Swaps in a nanobody against an IS110-like transposase domain

The target was the Transposase IS110-like N-terminal domain-containing protein from Actinomycetes: MELFCGIDWATSHHDVAVVDADGRVVARGRVDNDAAGFAQLLTLLAEVGDSAEHPIPVGIETDRGLWVGALRETGRAIYPINPLAASRYRARYALSGAKSDATDAVLLANIIRTDPDAHRRLPSTPS

The starting nanobody, numbered sequentially along its chain, was: EVQLLESGGGLVQPGGSLRLSCAASGFTISSDNMSWVRQAPGKGPEWVSGIFSKGGLTYYADSVKGRFTISRDNSKNTLYLQMNSLRAEDTAVYYCARDTDRDGRFGFDYRGQGTLVTVSS

Computed backbone of the complex, before any changes:
Amino acid sequence: MELFCGIDWATSHHDVAVVDADGRVVARGRVDNDAAGFAQLLTLLAEVGDSAEHPIPVGIETDRGLWVGALRETGRAIYPINPLAASRYRARYALSGAKSDATDAVLLANIIRTDPDAHRRLPSTPS
Amino acid sequence: EVQLLESGGGLVQPGGSLRLSCAASGFTISSDNMSWVRQAPGKGPEWVSGIFSKGGLTYYADSVKGRFTISRDNSKNTLYLQMNSLRAEDTAVYYCARDTDRDGRFGFDYRGQGTLVTVSS
Repeated sequence: MELFCGIDWATSHHDVAVVDADGRVVARGRVDNDAAGFAQLLTLLAEVGDSAEHPIPVGIETDRGLWVGALRETGRAIYPINPLAASRYRARYALSGAKSDATDAVLLANIIRTDPDAHRRLPSTPS
Repeated sequence: EVQLLESGGGLVQPGGSLRLSCAASGFTISSDNMSWVRQAPGKGPEWVSGIFSKGGLTYYADSVKGRFTISRDNSKNTLYLQMNSLRAEDTAVYYCARDTDRDGRFGFDYRGQGTLVTVSS
């Protein structure tokens, strides 16, 4: 099953969503901005089928810092989403009469699900 | 009020070592995510290493992985960066920062003037 993760980064916590190839939300959660929160993210991904053979890609509104560094170490594709581009997707989504359960994390997951080639993928971390 | 004071920089030959310190006051060093960020002359800031709050998980930029070690000593309220196998390209002013979404163009909250590391052959 092809899955896509979006992370809506905030000051004290992060909202997380995982969607399937059809855009259905298969998991969501809120994690604290600390080591336990990062472990909770990895647990959430593992529960929906994340694996070394099929790592779930992540869309996030930043390309640097501790969380991106930590995510790169997990060997998954990371797509930093430009905030202006994310804003344009939000406007398009609002006009289309989108699903009632959409959030910013779901939006970011859907961006990488529908337009992966339109966004830069961060290089894998060398071991 | 929150203060961060970096020290331990200096002039060192390639292959040498330095240990940077960041003394924190106004907060407990283990309660926030902490990072080291460096800025070489004429370049933008570069994230070097970070350590998660309330745990010991550490992460590093590719350019320093295997050579640098971030740590903290809660009894001294101090963050450290052990730098080994130094290279000329490590020359920069080094800052410690809390990982907050305040004022910084790159999400880092700078409080000190930094400490200069010069690696010269």

Every structure and outcome here was predicted by computer, and none was measured in the laboratory.

The first variant made the swap Asn33Leu in CDR1 of the starting design, our initial reference. The binder's Asn33 had hydrogen-bonded to the target's own Asn33, including its backbone, and rested against target Leu66. Predicted affinity fell. The variant could not be placed reliably on the target. Leucine is about the size of asparagine, but its side chain cannot form hydrogen bonds, so losing them was the likely cost.

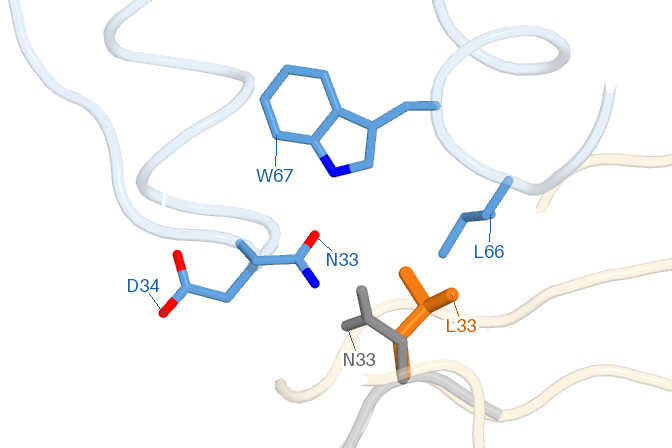
Asn33Leu, overlaid on the reference pose near target Asn33, Asp34, Leu66 and Trp67, with the old side chain gray, the new one orange and target residues blue. In every panel, a dashed line is a polar contact in that particular model; the text goes by what most predictions agree on, which may be fewer bonds.

Next came Asn33Tyr + Leu57Glu + Asp101Glu. Besides that same asparagine, these replaced Leu57 in CDR2, which lay against target Ala35, and Asp101 in CDR3, which touched target Trp9 and Thr11. This variant was predicted to bind worse, and no dependable pose emerged. Removing the asparagine was again a plausible cause, though the three effects could not be separated.

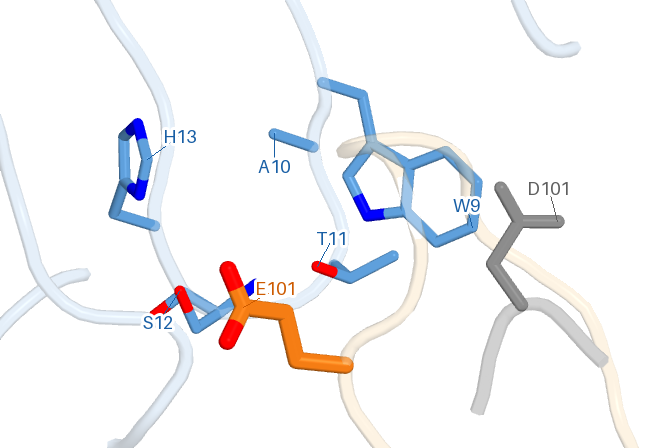
Asp101Glu, overlaid on the reference pose beside target Trp9, Ala10 and Thr11.

Asn33Trp then put the largest side chain where the binder's small amide had met target Asn33 and Leu66. The modelled interaction got weaker, and the binder's position was uncertain. Like leucine and tyrosine, tryptophan probably could not reproduce the hydrogen-bonding geometry of asparagine.

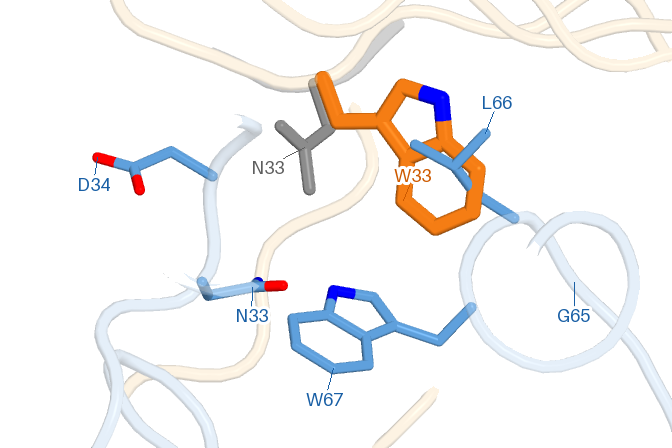
Asn33Trp, overlaid on the reference pose near target Asn33, Leu66 and Trp67.

Phe106Tyr added a hydroxyl to a CDR3 ring that had made no consistent contact with the target. Predicted affinity rose, and this variant became the reference. Tyr106 settled against target Trp9, Thr62, Arg64 and Gly65 and hydrogen-bonded to the backbone of Leu66. Binder Asp99 also gained a bond to that backbone, while binder Asp62 lost touch with target Pro126. The hydroxyl may have helped seat the loop by giving the ring a polar anchor.

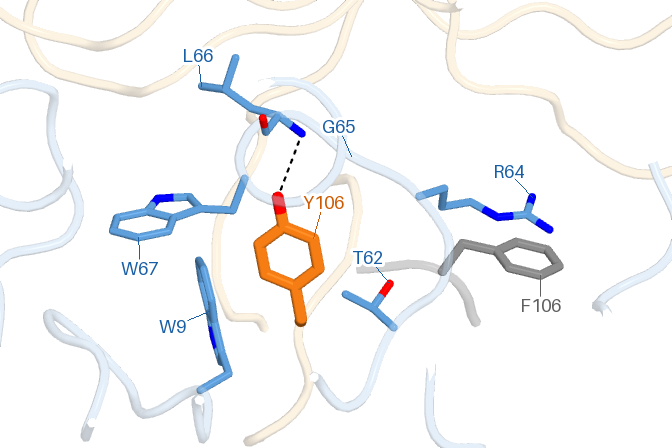
Phe106Tyr among target Trp9, Thr62, Arg64, Gly65 and Leu66, with the earlier binder overlaid on the new pose.

On that background came Asp32His + Asp101Val + Tyr106Leu. Asp32 in CDR1 had no regular partner, Asp101 now touched target Trp9, Ala10 and Thr11 and bonded to the Thr11 backbone, and Tyr106 held the contacts just described. The predicted effect was strongly positive, and all three swaps passed into the new reference. Val101 lay against target Ala10 and Thr11, Leu106 met target Trp9 and Thr62, and His32 stayed unengaged. Notice that the design improved while giving up hydrogen bonds. Perhaps the patch around target Trp9 suited nonpolar side chains, since burying a carboxylate means stripping away its water, but no single swap could take the credit.

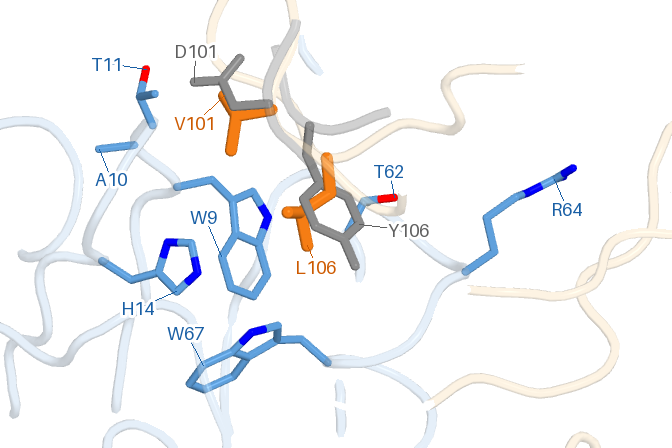
Tyr106Leu and Asp101Val beside target Trp9, Ala10, Thr11 and Thr62.

The following variant was Ile51Trp + Tyr59Arg + Gly104Ile. Tyr59 in CDR2 had stretched across target Leu66, Gly69, Ala70 and Glu73, along a helix, whereas Ile51 only grazed target Leu66 and Gly104 only grazed target Trp9. Predicted affinity fell sharply, and the complex had no trustworthy arrangement. Trading a broad aromatic contact for a flexible charge could have done this, as could the added bulk at either other site.

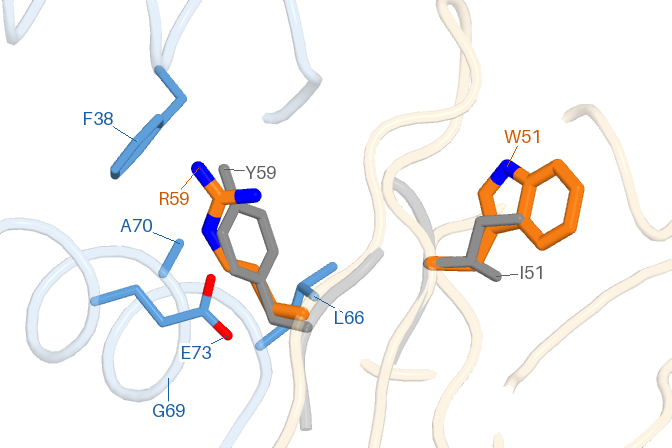
Tyr59Arg and Ile51Trp near target Phe38, Leu66, Gly69, Ala70 and Glu73.

Ser53Gly + Val101Leu altered a CDR2 serine that brushed target Asn33, Asp34 and Ala35, and the valine on target Ala10 and Thr11. The modelled interaction became much weaker. Gly53 made no lasting contact, and Leu101 touched target Trp9 and Ala10 but not Thr11. Binder Lys54 gained a backbone-to-backbone hydrogen bond with target Ala35, while binder Phe52 came away from target Ala70. Glycine may have loosened CDR2, or the longer leucine may have fitted less snugly.

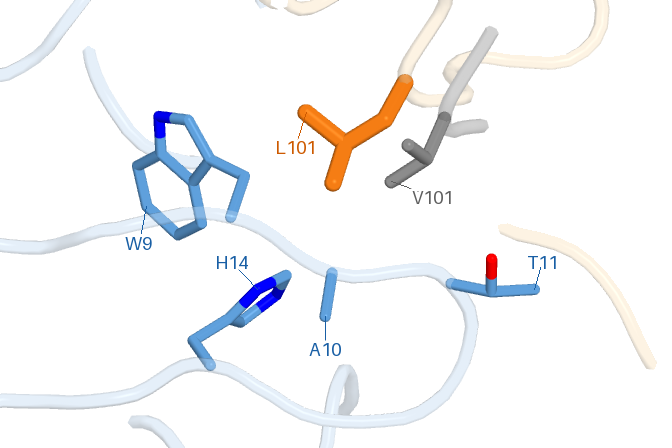
Val101Leu with target Trp9, Ala10, Thr11 and His14.

In Leu57Tyr + Gly104Glu, the residues replaced were the leucine on target Ala35 and the CDR3 glycine at the edge of target Trp9. The pair was predicted to bind far worse. Tyr57 still reached Ala35, but Glu104 landed close to target Glu61. Binder Arg105 also lost target Pro83, and binder Leu106 lost target Trp9. Repulsion between the two glutamates, displacing CDR3, seemed the likeliest explanation, although the tyrosine could have contributed.

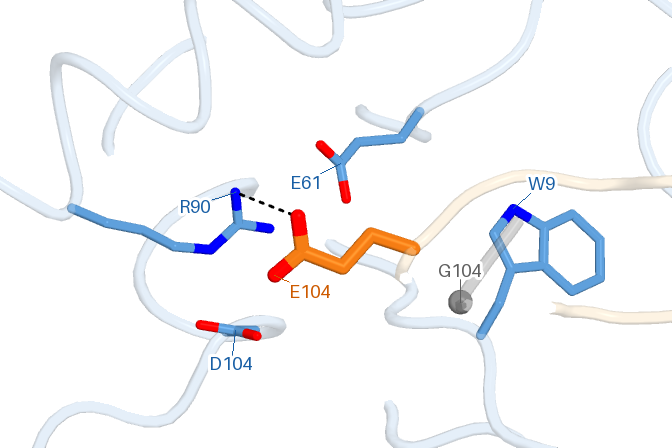
Gly104Glu near target Trp9, Glu61, Arg90 and Asp104.

Arg102Glu reversed the charge of a CDR3 residue with no settled contact on the target. Predicted affinity stayed about the same, so the reference was kept. Glu102 was equally unengaged, although binder Asp99 lost its bond to the backbone of target Leu66. A new acid in this loop was apparently tolerable when it sat away from the target.

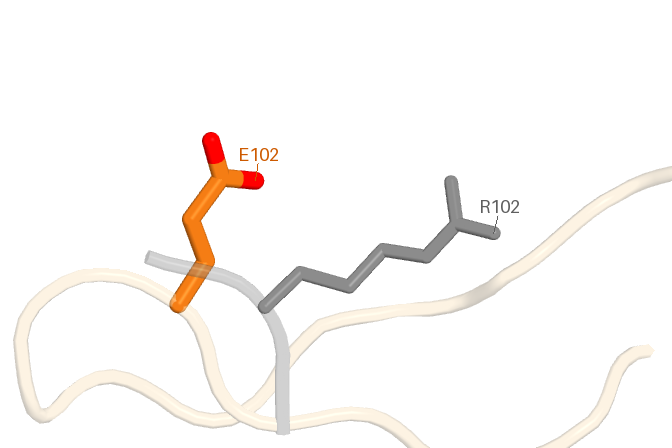
Arg102Glu, with no target residue near enough to be drawn.

Then came Phe52Trp + Asp99Ser. Phe52 in CDR2 had nestled among target Asp34, Ala35, Phe38, Leu66, Trp67 and Ala70, and Asp99 in CDR3 had bonded to the Leu66 backbone. Here the predicted effect was strongly negative. The binder adopted a different pose, with Trp52 against target Leu42, Asp50 and Thr74, and Ser99 just reaching target Thr43 and Glu47. The largely hydrophobic pocket may have been too small for tryptophan, and losing the aspartate may have unsettled CDR3.

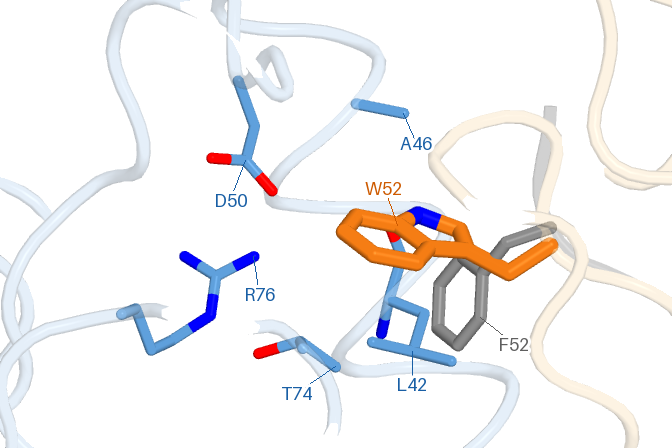
Phe52Trp near target Leu42, Asp50 and Thr74, with the earlier binder overlaid on the variant's pose.

Ser35Val changed a single CDR1 residue that had only skimmed target Leu66. Predicted affinity dropped steeply. Val35 had no persistent contact, and the contacts did not explain the result. One possibility is that the small serine supported neighboring binder side chains in a way that branched valine could not.

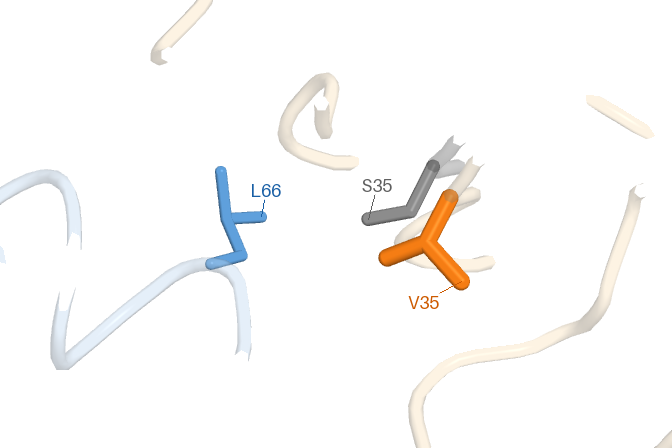
Ser35Val and target Leu66.

Leu57His + Thr100Ile paired the position on target Ala35 with a CDR3 threonine that had no stable partner. The modelled interaction got stronger, and both swaps joined the reference. His57 still lay on Ala35, and Ile100 remained off the target. Binder Asp99 lost its bond to target Leu66, and binder Phe108 lost its contact with target Arg64. Nothing in these contacts accounted for the gain, and either swap could have produced it.

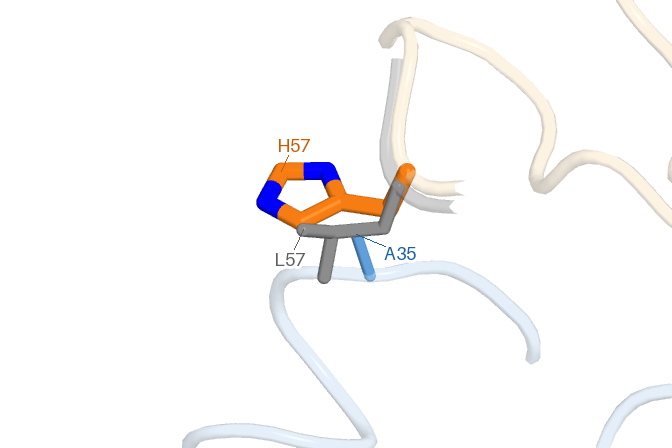
Leu57His beside target Ala35.

With Asn33Tyr + Ile51Asn, the changes fell on the asparagine bonded to target Asn33 and on the CDR2 isoleucine at the fringe of target Leu66. This variant was predicted to bind much worse and had no convincing pose. That matched the earlier replacements of binder Asn33, though a polar residue at the usually inward-facing position 51 might also have disturbed the fold.

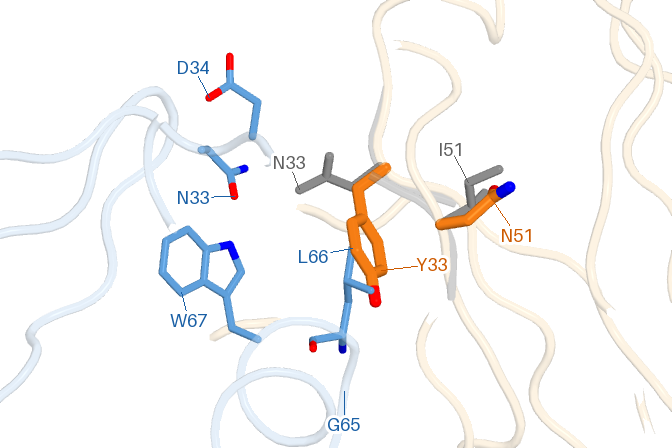
Asn33Tyr and Ile51Asn, overlaid on the reference pose near target Asn33, Asp34, Leu66 and Trp67.

His57Pro + Asp99Asn replaced the histidine on target Ala35 and an aspartate that by now touched target Leu66 only lightly. A large fall in predicted affinity followed, and the binder could not be positioned with confidence. Proline restricts the backbone and asparagine removes a charge, but this variant alone could not tell us which mattered.

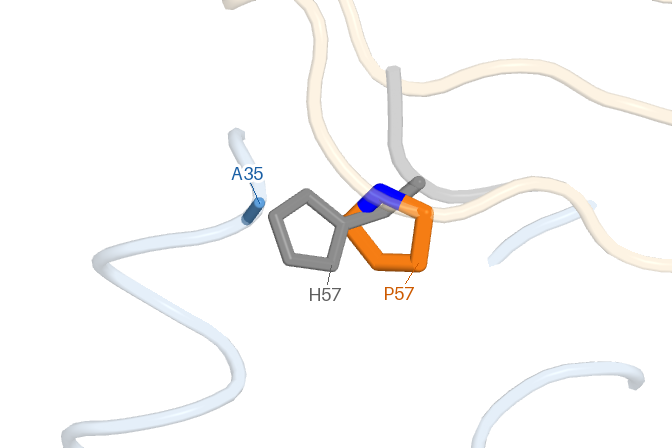
His57Pro, overlaid on the reference pose beside target Ala35.

Lys54Ile + His57Pro combined the same swap at target Ala35 with one at a CDR2 lysine that had no sustained contact. The predicted effect was roughly neutral, and the reference stayed. Pro57 kept the contact with Ala35, and Ile54 found no partner. Proline was therefore acceptable here, at least alongside Ile54, which turned suspicion for the previous result toward Asp99Asn.

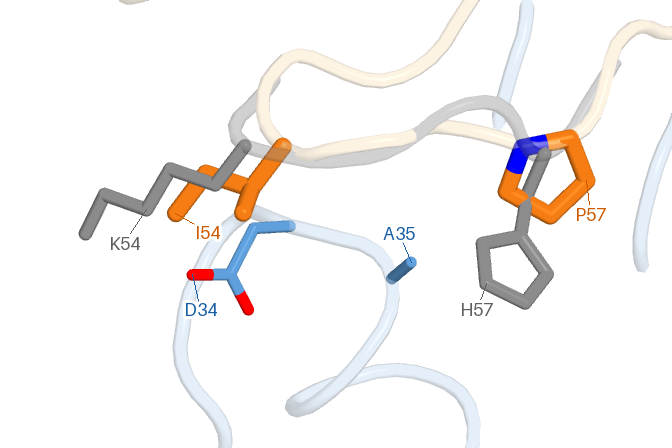
His57Pro and Lys54Ile near target Asp34 and Ala35.

Tyr59Leu, on its own, removed the ring that spanned target Leu66, Gly69, Ala70 and Glu73. The modelled interaction weakened greatly. Leu59 reached only Leu66 and Ala70. Binder Asn33 lost its bond to the backbone of target Asn33, and binder Phe52 lost target Ala70. A new backbone hydrogen bond from binder Leu106 to target Thr62, and renewed contact between binder Phe108 and target Arg64, did not compensate. Hydrophobicity alone seemed insufficient, and the helix probably needed the length and flat face of tyrosine.

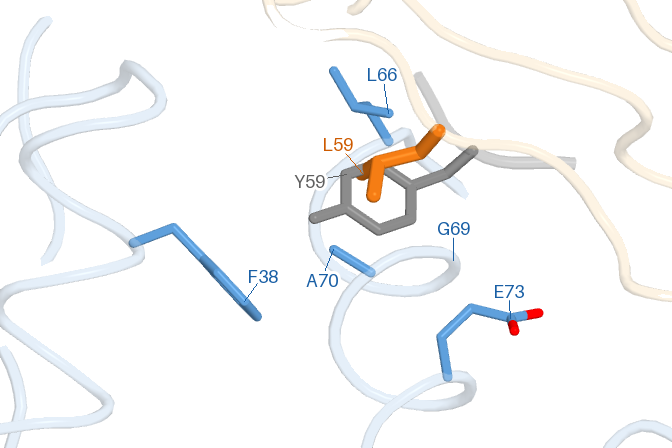
Tyr59Leu with target Phe38, Leu66, Gly69, Ala70 and Glu73.

Val101Ala + Phe108Tyr shortened the valine, which in this reference covered target Trp9, Ala10 and Thr11, and added a hydroxyl to a CDR3 ring that just brushed target Gly65. The predicted effect was negative. Ala101 kept Trp9 and Ala10 but lost Thr11, while Tyr108 made only glancing contact with target Arg64 and Gly65. Leucine at 101 had also lost Thr11, suggesting that valine's shape fitted best, although neither replacement was made alone.

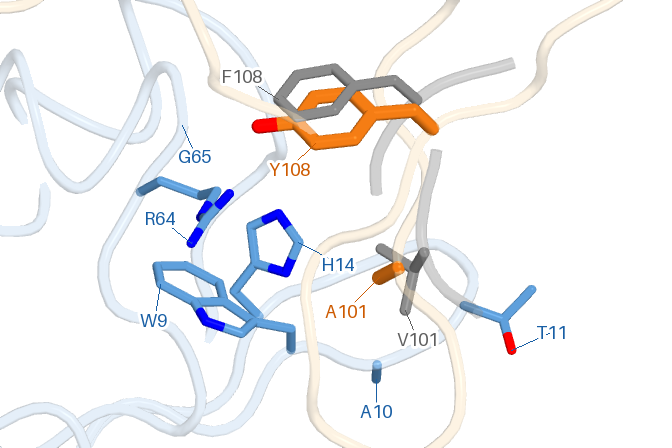
Val101Ala and Phe108Tyr with target Trp9, Ala10, Thr11, Arg64 and Gly65.

His57Leu + Asp99Asn + Ile100Thr changed the histidine on target Ala35, the aspartate bordering target Leu66 and the isoleucine that had no partner. It was predicted to bind far worse, with no reliable pose. Two of these swaps simply restored the previous reference, which had a defined pose and trailed by a smaller margin, so Asp99Asn was the likely source of the further loss. Since asparagine has nearly the same shape, the carboxylate itself may have mattered, perhaps in organizing CDR3.

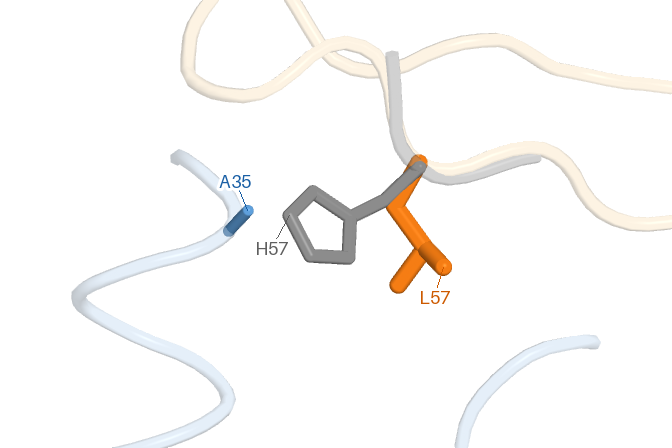
His57Leu, overlaid on the reference pose beside target Ala35.

The best design overall was thus the reference carrying Asp32His + Leu57His + Thr100Ile + Asp101Val + Phe106Leu. It was predicted to bind far better than the start, with moderate confidence in its modelled interface, and its sequence was: EVQLLESGGGLVQPGGSLRLSCAASGFTISSHNMSWVRQAPGKGPEWVSGIFSKGGHTYYADSVKGRFTISRDNSKNTLYLQMNSLRAEDTAVYYCARDIVRDGRLGFDYRGQGTLVTVSS

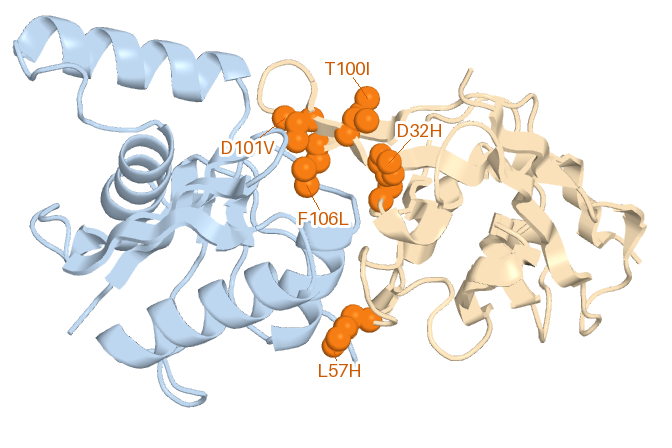
The whole final complex, with the target pale blue, the binder pale orange and the side chains that differ from the start as orange spheres.

So what did this target want from a binder? The predictions favored aromatic cover for the target helix running from Leu66 to Glu73, supplied by binder Trp47, Phe52 and Tyr59, together with an asparagine at binder position 33 to hydrogen-bond with target Asn33. The framework added salt bridges from Asp62 to target Arg72 and from Lys65 to target Glu73, and a backbone hydrogen bond from Pro45 to target Arg64, although these residues and Trp47 were never varied.

Around target Trp9, the predictions favored nonpolar side chains of moderate size, with valine at binder position 101 and leucine at 106 in the best combination, and with Arg105 resting on target Pro83. They also favored keeping binder Ser35 and Asp99, however slight their final contacts looked. Binder positions 54, 57 and 102 appeared more forgiving. The swaps to avoid were those that replaced binder Asn33 or Tyr59, put valine at 35 or removed the charge at 99, and, on the less certain evidence of combined swaps, those that enlarged Phe52, resized Val101 or placed an acid at 104 beside target Glu61.